User: The target is DNA-directed RNA polymerases I, II, and III subunit RPABC1, from Gigasporaceae.

Target sequence: MAYETYNKITSEDEFMRMFRIYRTTHEMLKDRGYVVPEGFDKYNYFHRHCVRDGELVKELMMFQVQKEHYPGDRILVLFPDIKTIGINYMKDVCVRLRDLEIGKAIIIYPGTFTIQASKAVQSMNTTEESLYKVELFSERELVVNITQHEFVPKHIVLSAEEKRALLKK

Starting nanobody, numbered sequentially along the chain: QVQLVQSGGGLVQAGGSLRLSCAASVRLFSFPLIGWYRQAPGKQRELVADIYSSGRTNYADSGKGRFTISRDNAKNTVYLQMNRLKPEDTAVYYCHAILIFLPGEEAWGQGTQVTVSS

Predicted structure:
Amino acid sequence: MAYETYNKITSEDEFMRMFRIYRTTHEMLKDRGYVVPEGFDKYNYFHRHCVRDGELVKELMMFQVQKEHYPGDRILVLFPDIKTIGINYMKDVCVRLRDLEIGKAIIIYPGTFTIQASKAVQSMNTTEESLYKVELFSERELVVNITQHEFVPKHIVLSAEEKRALLKK
Amino acid sequence: QVQLVQSGGGLVQAGGSLRLSCAASVRLFSFPLIGWYRQAPGKQRELVADIYSSGRTNYADSGKGRFTISRDNAKNTVYLQMNRLKPEDTAVYYCHAILIFLPGEEAWGQGTQVTVSS
């Protein structure tokens, strides 16, 4: 088995949690100027596309979007069901980006990254000759707190890296 | 544009075997889900088997234990091995893939006839 994965997602509470992450991710991309599909903010849309036979399948959450004014500027969004993301997964992502002719990816991970994988992402993002730019987000950082919803605006939960980028402006 | 080109199929006696092939114009790892549906005359198109990009497989009850889906990433090809075929398996078989551009966006192969004689 190439990767260590989690148990199947079969409860409505988990569906709702993953829907909120999915919705927040689309809102983030819309705020960046990407064209997102209508219905991304509707649970029934998410359920129809991502839930099969009572199970949420993270592979079906994967999507790509492009910017309105720069149609060649596309980004692939991945929701791996992998406990520890290592260098082999990052190689698979790069192969997928090459095959799709997409230069950018967002990986929304449920667990952790190895030191080697983190360094590979950092190198890709800082090297001028790099063909690919990859952003990392933890699932936890993209969930809106339901108990505090009325006091939390409909903004996405940013990663630590994105928060630092926004604060520098 | 994604193209799915099917091969295999034909006429076989009950109890026999066939292997269907579906060659994709792009690497199979690029699809979150690829597999086969079938449609018998007068019936709705139904899932037969599919395989996720992770390698996880899913089989309809009608073929479970008799059918095996597999992929060869080097050849960009997905296979459906159908063993112990029954007349009820007679249908047009379609390769199917979920695309990533919009949720629900998909590609279909041209179809191949499988006929199982008693």

The structures and binding outcomes here are all computational predictions, not experimental measurements.

What's S30→I in the binder likely to do to binding?

Expert: Likely diminish it. In CDR1, isoleucine rests against target L100 just as serine does, so the added bulk finds no new partner, while binder I100 loses contact with target Q64. S30 stays.

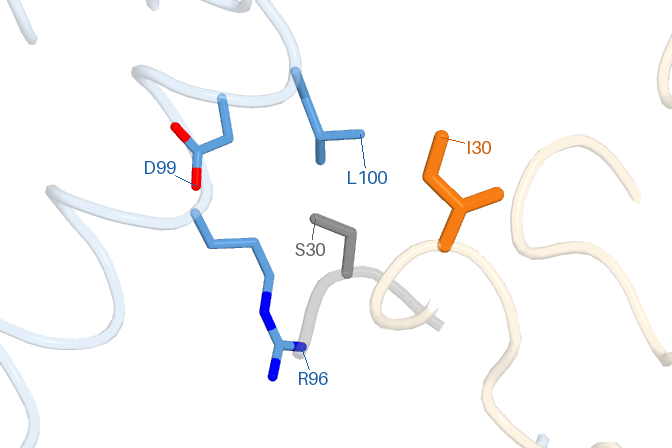
S30→I near target R96, D99 and L100, with the old side chain gray, the new one orange and target residues blue. Here and below, any dashes link polar atoms that lie close in one sampled model; the discussion ignores those that don't recur across predictions.

User: Is S30→L likely to strengthen binding?

Expert: No, it probably weakens it greatly. Serine sits against target L100, but the leucine mutant cannot be placed reliably, so its contacts are unknown. Both substitutions suggest that this spot suits a small or polar residue.

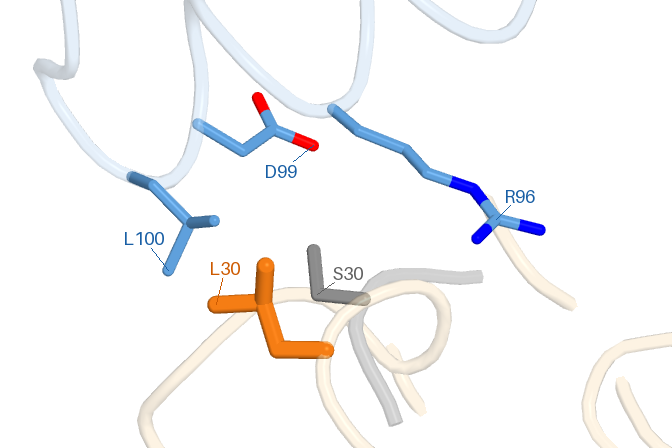
S30→L with target R96, D99 and L100.

User: Assuming the N58→Y mutant were built, would it be expected to beat the starting nanobody at binding the target?

Expert: Probably not; it would fall far short. N58, in CDR2, only grazes target R52. With tyrosine there is no dependable model of the complex, so contacts cannot explain the drop.

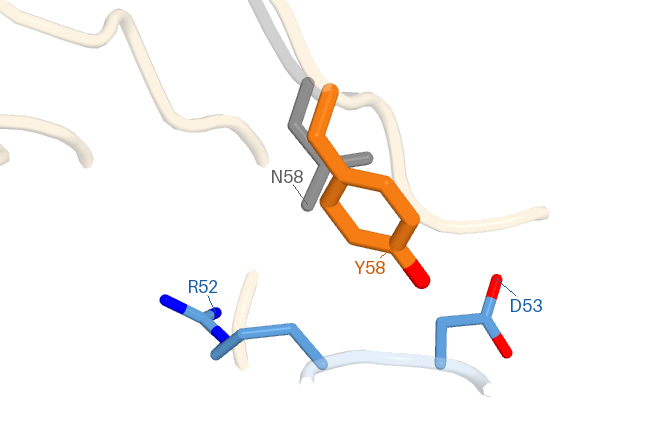
N58→Y with target R52 and D53.

User: Is the N58→W mutant predicted to be worse at binding than the starting nanobody?

Expert: Yes, it is expected to be much worse. Asparagine's faint contact with target R52 again gives way to an uncertain binding arrangement. Large side chains may be hard to accommodate here, and the starting sequence remains the working design.

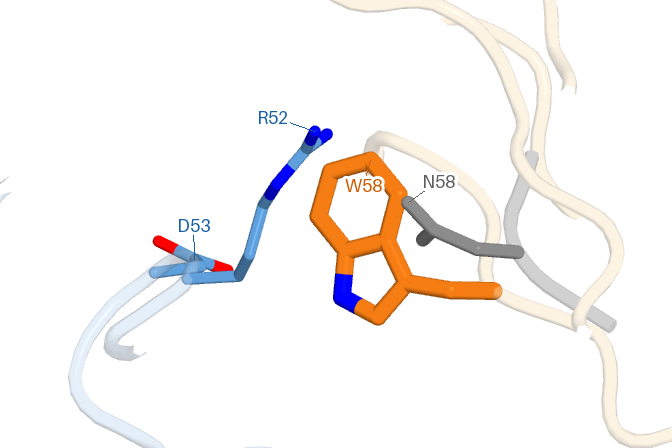
N58→W beside target R52 and D53.

User: Is the F29→N mutant an improvement over the working design?

Expert: Yes, a large predicted improvement. In CDR1, phenylalanine leans on target R96. Asparagine keeps that contact and also meets target D99, forming a hydrogen bond with it. An amide can both donate and accept hydrogen bonds, which plausibly suits this charged helical surface better than a nonpolar ring. F29→N joins the working design.

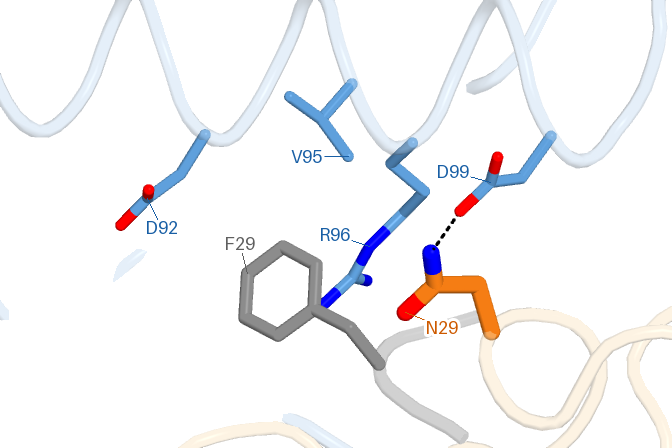
F29→N with target D92, V95, R96 and D99.

User: What's N58→R likely to do to binding on that background?

Expert: Likely diminish it. N58 now has no consistent partner, whereas arginine forms a salt bridge with target D53. However, binder L33 loses contact with target R52, and binder Y52 with target L60. As with the aromatic replacements, extra size may unsettle the neighborhood, apparently costing more than the charge pair returns. N58 stays.

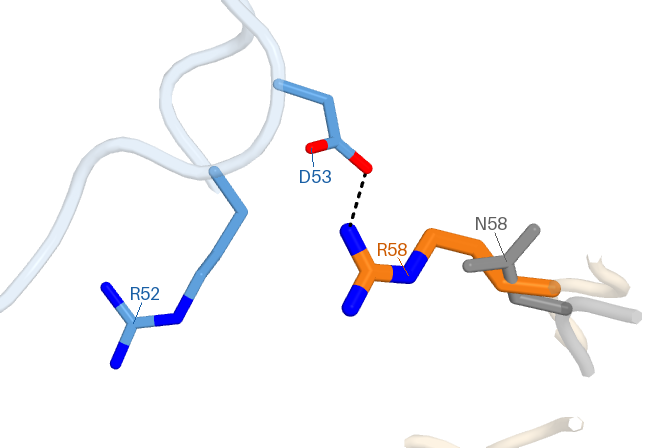
N58→R with target R52 and D53.

User: Is G104→L likely to strengthen binding?

Expert: No, it probably weakens it. This CDR3 glycine just brushes target H49, and leucine makes fuller contact with it, so the contacts don't account for the loss. The loop may need glycine's backbone freedom. G104 is retained.

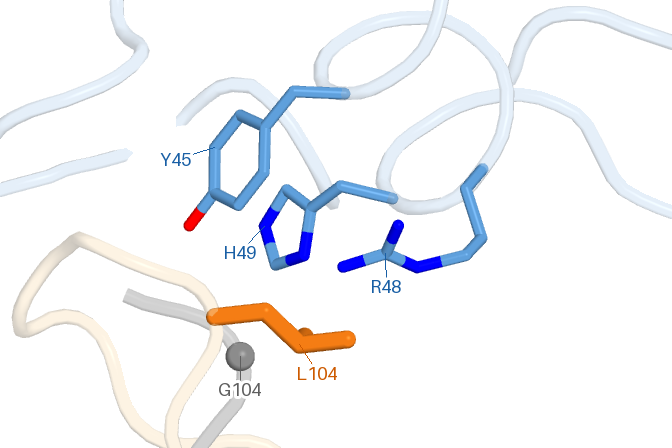
G104→L with target Y45, R48 and H49.

User: If the L33→M mutant were built, would it outdo the working design?

Expert: Most likely, yes. Leucine in CDR1 lies against target R52 and L60, while methionine only skims L60. Elsewhere, binder Y52 loses target L60, but binder R56 gains a salt bridge with target E59 and is no longer near the like charge of target K8. The benefit may be indirect, with a flexible, unbranched side chain letting CDR2 pair its charges better. L33→M is carried forward alongside F29→N.

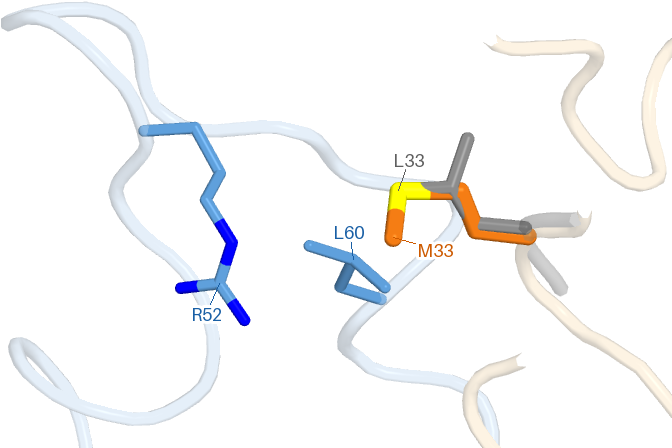
L33→M with target R52 and L60.

User: Is the S54→G mutant expected to be worse at binding than the working design?

Expert: Yes, far worse in the prediction. This CDR2 serine sits against target E59 and hydrogen-bonds to it. Glycine hardly reaches that glutamate, and binder R56 loses its salt bridge to it too. The hydroxyl probably helps hold the carboxylate where both binder residues can use it, so S54 stays.

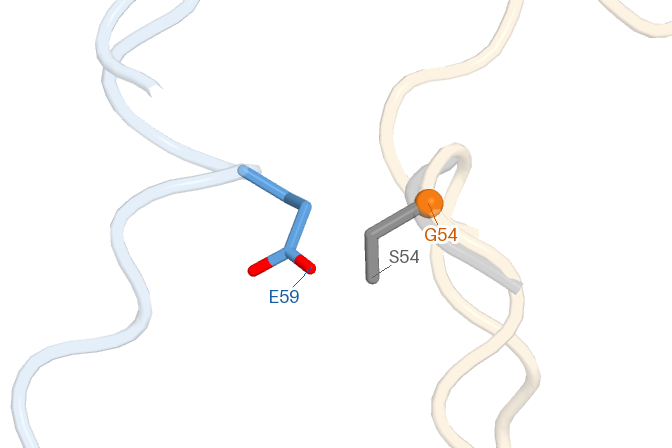
S54→G with target E59.

User: Does the Y52→L mutant improve on the working design?

Expert: No, it's a predicted step backward. Leucine keeps this CDR2 tyrosine's contacts with target V57 and E59. Binder M33 gains contact with target L60, and binder S53 a hydrogen bond to target R96. Against that, binder N29 no longer rests on R96, and target E59 loses both its packing with binder S54 and its salt bridge with binder R56. Tyrosine's shape may support that polar network, and it is retained.

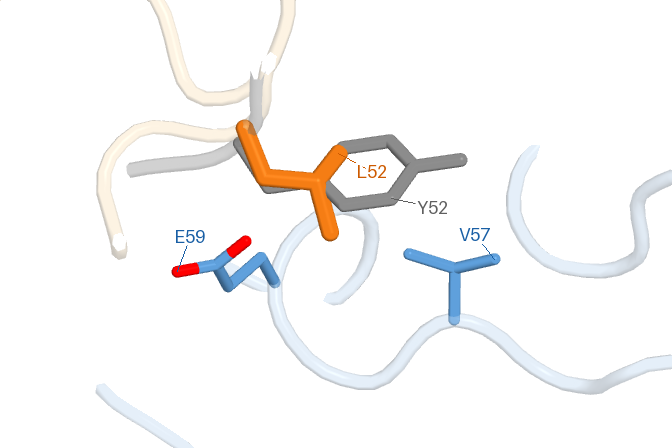
Y52→L with target V57 and E59.

User: What's Y52→W likely to do to binding?

Expert: Likely diminish it sharply. Tryptophan touches target L60 as well as V57 and E59. Yet binder S54 stops nestling against target E59, binder R56 loses its salt bridge to target E55, and binder P103 parts from target P37. Both a smaller and a larger replacement disturb neighboring contacts, suggesting that tyrosine fits this space particularly well. Y52 stays.

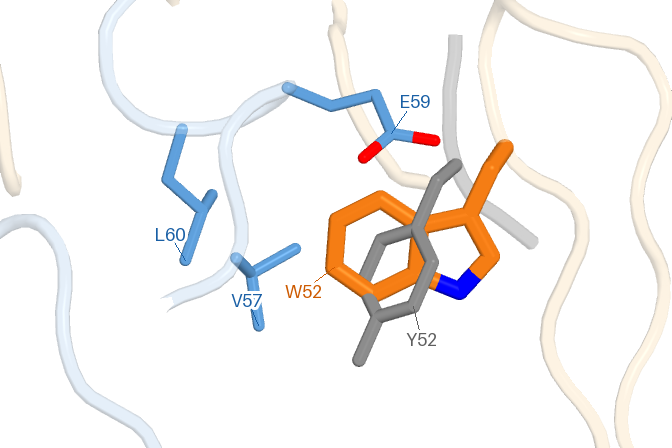
Y52→W with target V57, E59 and L60.

User: Is R56→Q likely to strengthen binding?

Expert: No, it probably weakens it substantially. From CDR2, arginine forms salt bridges with target E55 and E59, whereas the shorter, neutral glutamine finds no lasting partner. Binder P32 gains contact with target E59 and binder S53 hydrogen-bonds to target R96, but these seem a poor substitute for a positive charge at an acidic patch. R56 is kept.

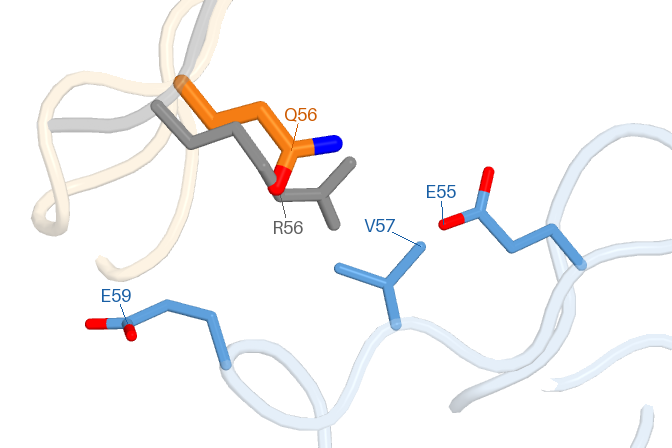
R56→Q with target E55, V57 and E59.

User: Assuming the P103→L mutant were built, would it be predicted to beat the working design?

Expert: Probably not; it would trail by a wide margin. Proline in CDR3 rests on target P37 and Y45. Leucine keeps P37 but trades Y45 for target G39 and H49. Binder I100 also picks up target F63, while binder N29 loses its packing against target R96. Proline's rigid ring may shape the loop in a way the new contacts cannot replace. P103 stays.

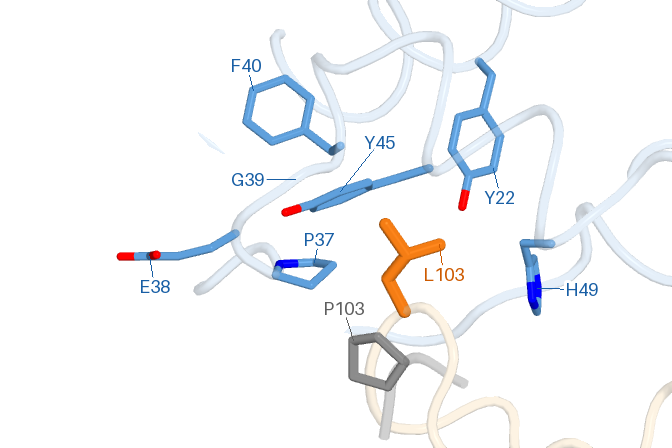
P103→L with target residues including P37, G39, Y45 and H49.

User: Is the P32→K mutant expected to be worse at binding than the working design?

Expert: No, it's predicted to be better. Lysine preserves this CDR1 proline's contacts with target L60 and M62 and adds hydrogen bonds to the backbone of both. Binder I100 also gains contact with target F63. Lysine's hydrocarbon stem probably takes over the packing, while its amino group reaches carbonyl oxygens to which proline cannot donate. P32→K enters the working design.

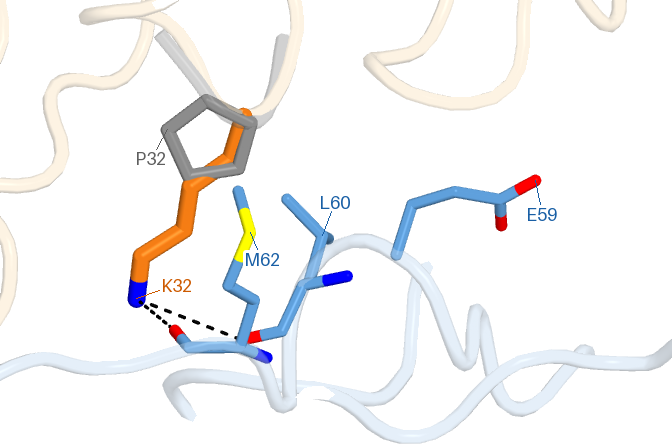
P32→K with target E59, L60 and M62.

User: Is the R56→N mutant an improvement over the working design?

Expert: No, it's expected to be a step backward. Salt bridges with target E55 and E59 give way to a hydrogen bond with E59. Binder Y52 gains contact with target L60, and binder F101 with target L100, while binder S53 changes how it hydrogen-bonds to target R96. Binder N29 loses a hydrogen bond to R96 and its packing against target D99. As with glutamine, a neutral amide seems unable to replace arginine's charge and reach. R56 stays.

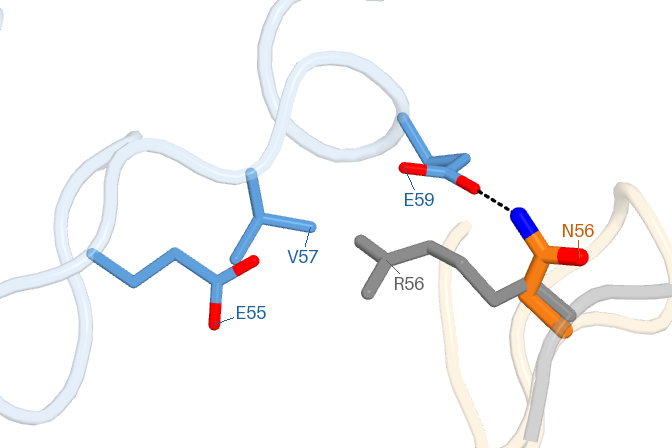
R56→N with target E55, V57 and E59.

User: Which design comes out best overall?

Expert: The one carrying the mutations F29→N, P32→K and L33→M, all in CDR1. It is predicted to bind far better than the start, and its interface is modeled with confidence.

Final sequence: QVQLVQSGGGLVQAGGSLRLSCAASVRLNSFKMIGWYRQAPGKQRELVADIYSSGRTNYADSGKGRFTISRDNAKNTVYLQMNRLKPEDTAVYYCHAILIFLPGEEAWGQGTQVTVSS

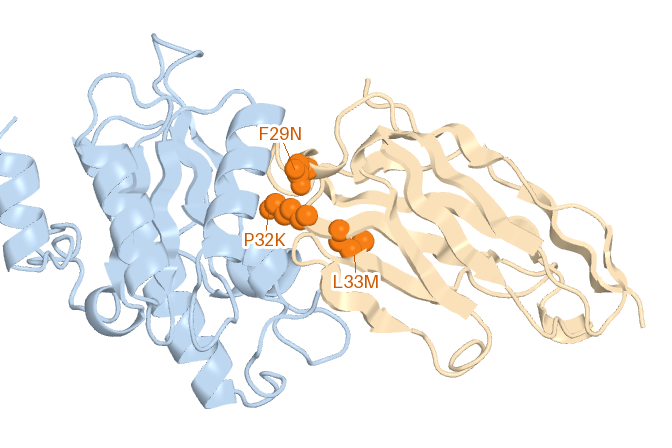
The whole final complex, with the target pale blue, the binder pale orange and side chains that differ from the start as orange spheres.

User: What does this target want from a binder?

Expert: In CDR1, the predictions favor hydrogen-bonding side chains that also pack: asparagine at 29 against target R96 and D99, and lysine at 32 reaching the backbone of target L60 and M62. They prefer flexible methionine at 33, which touches target R52 in the final model.

In CDR2, they favor keeping the group around target E59: tyrosine at 52 lying across V57 and E59, a hydroxyl at 54, and a long, positive side chain at 56 pairing with E55 and E59. In CDR3, they favor proline at 103 against target P37, followed by glycine.

Other modeled contacts involve positions that no mutant probes, so their importance is less certain. Binder R27 and D50 form salt bridges with target D99 and R52 respectively, and binder I100 nestles among target M62, F63, Q64, L76 and L100.

The predictions argue against bulky hydrophobic residues at binder positions 30 and 104, large side chains at 58, neutral amides at 56, and replacing Y52, S54 or P103. An added contact is often a poor trade when it loosens those already in place.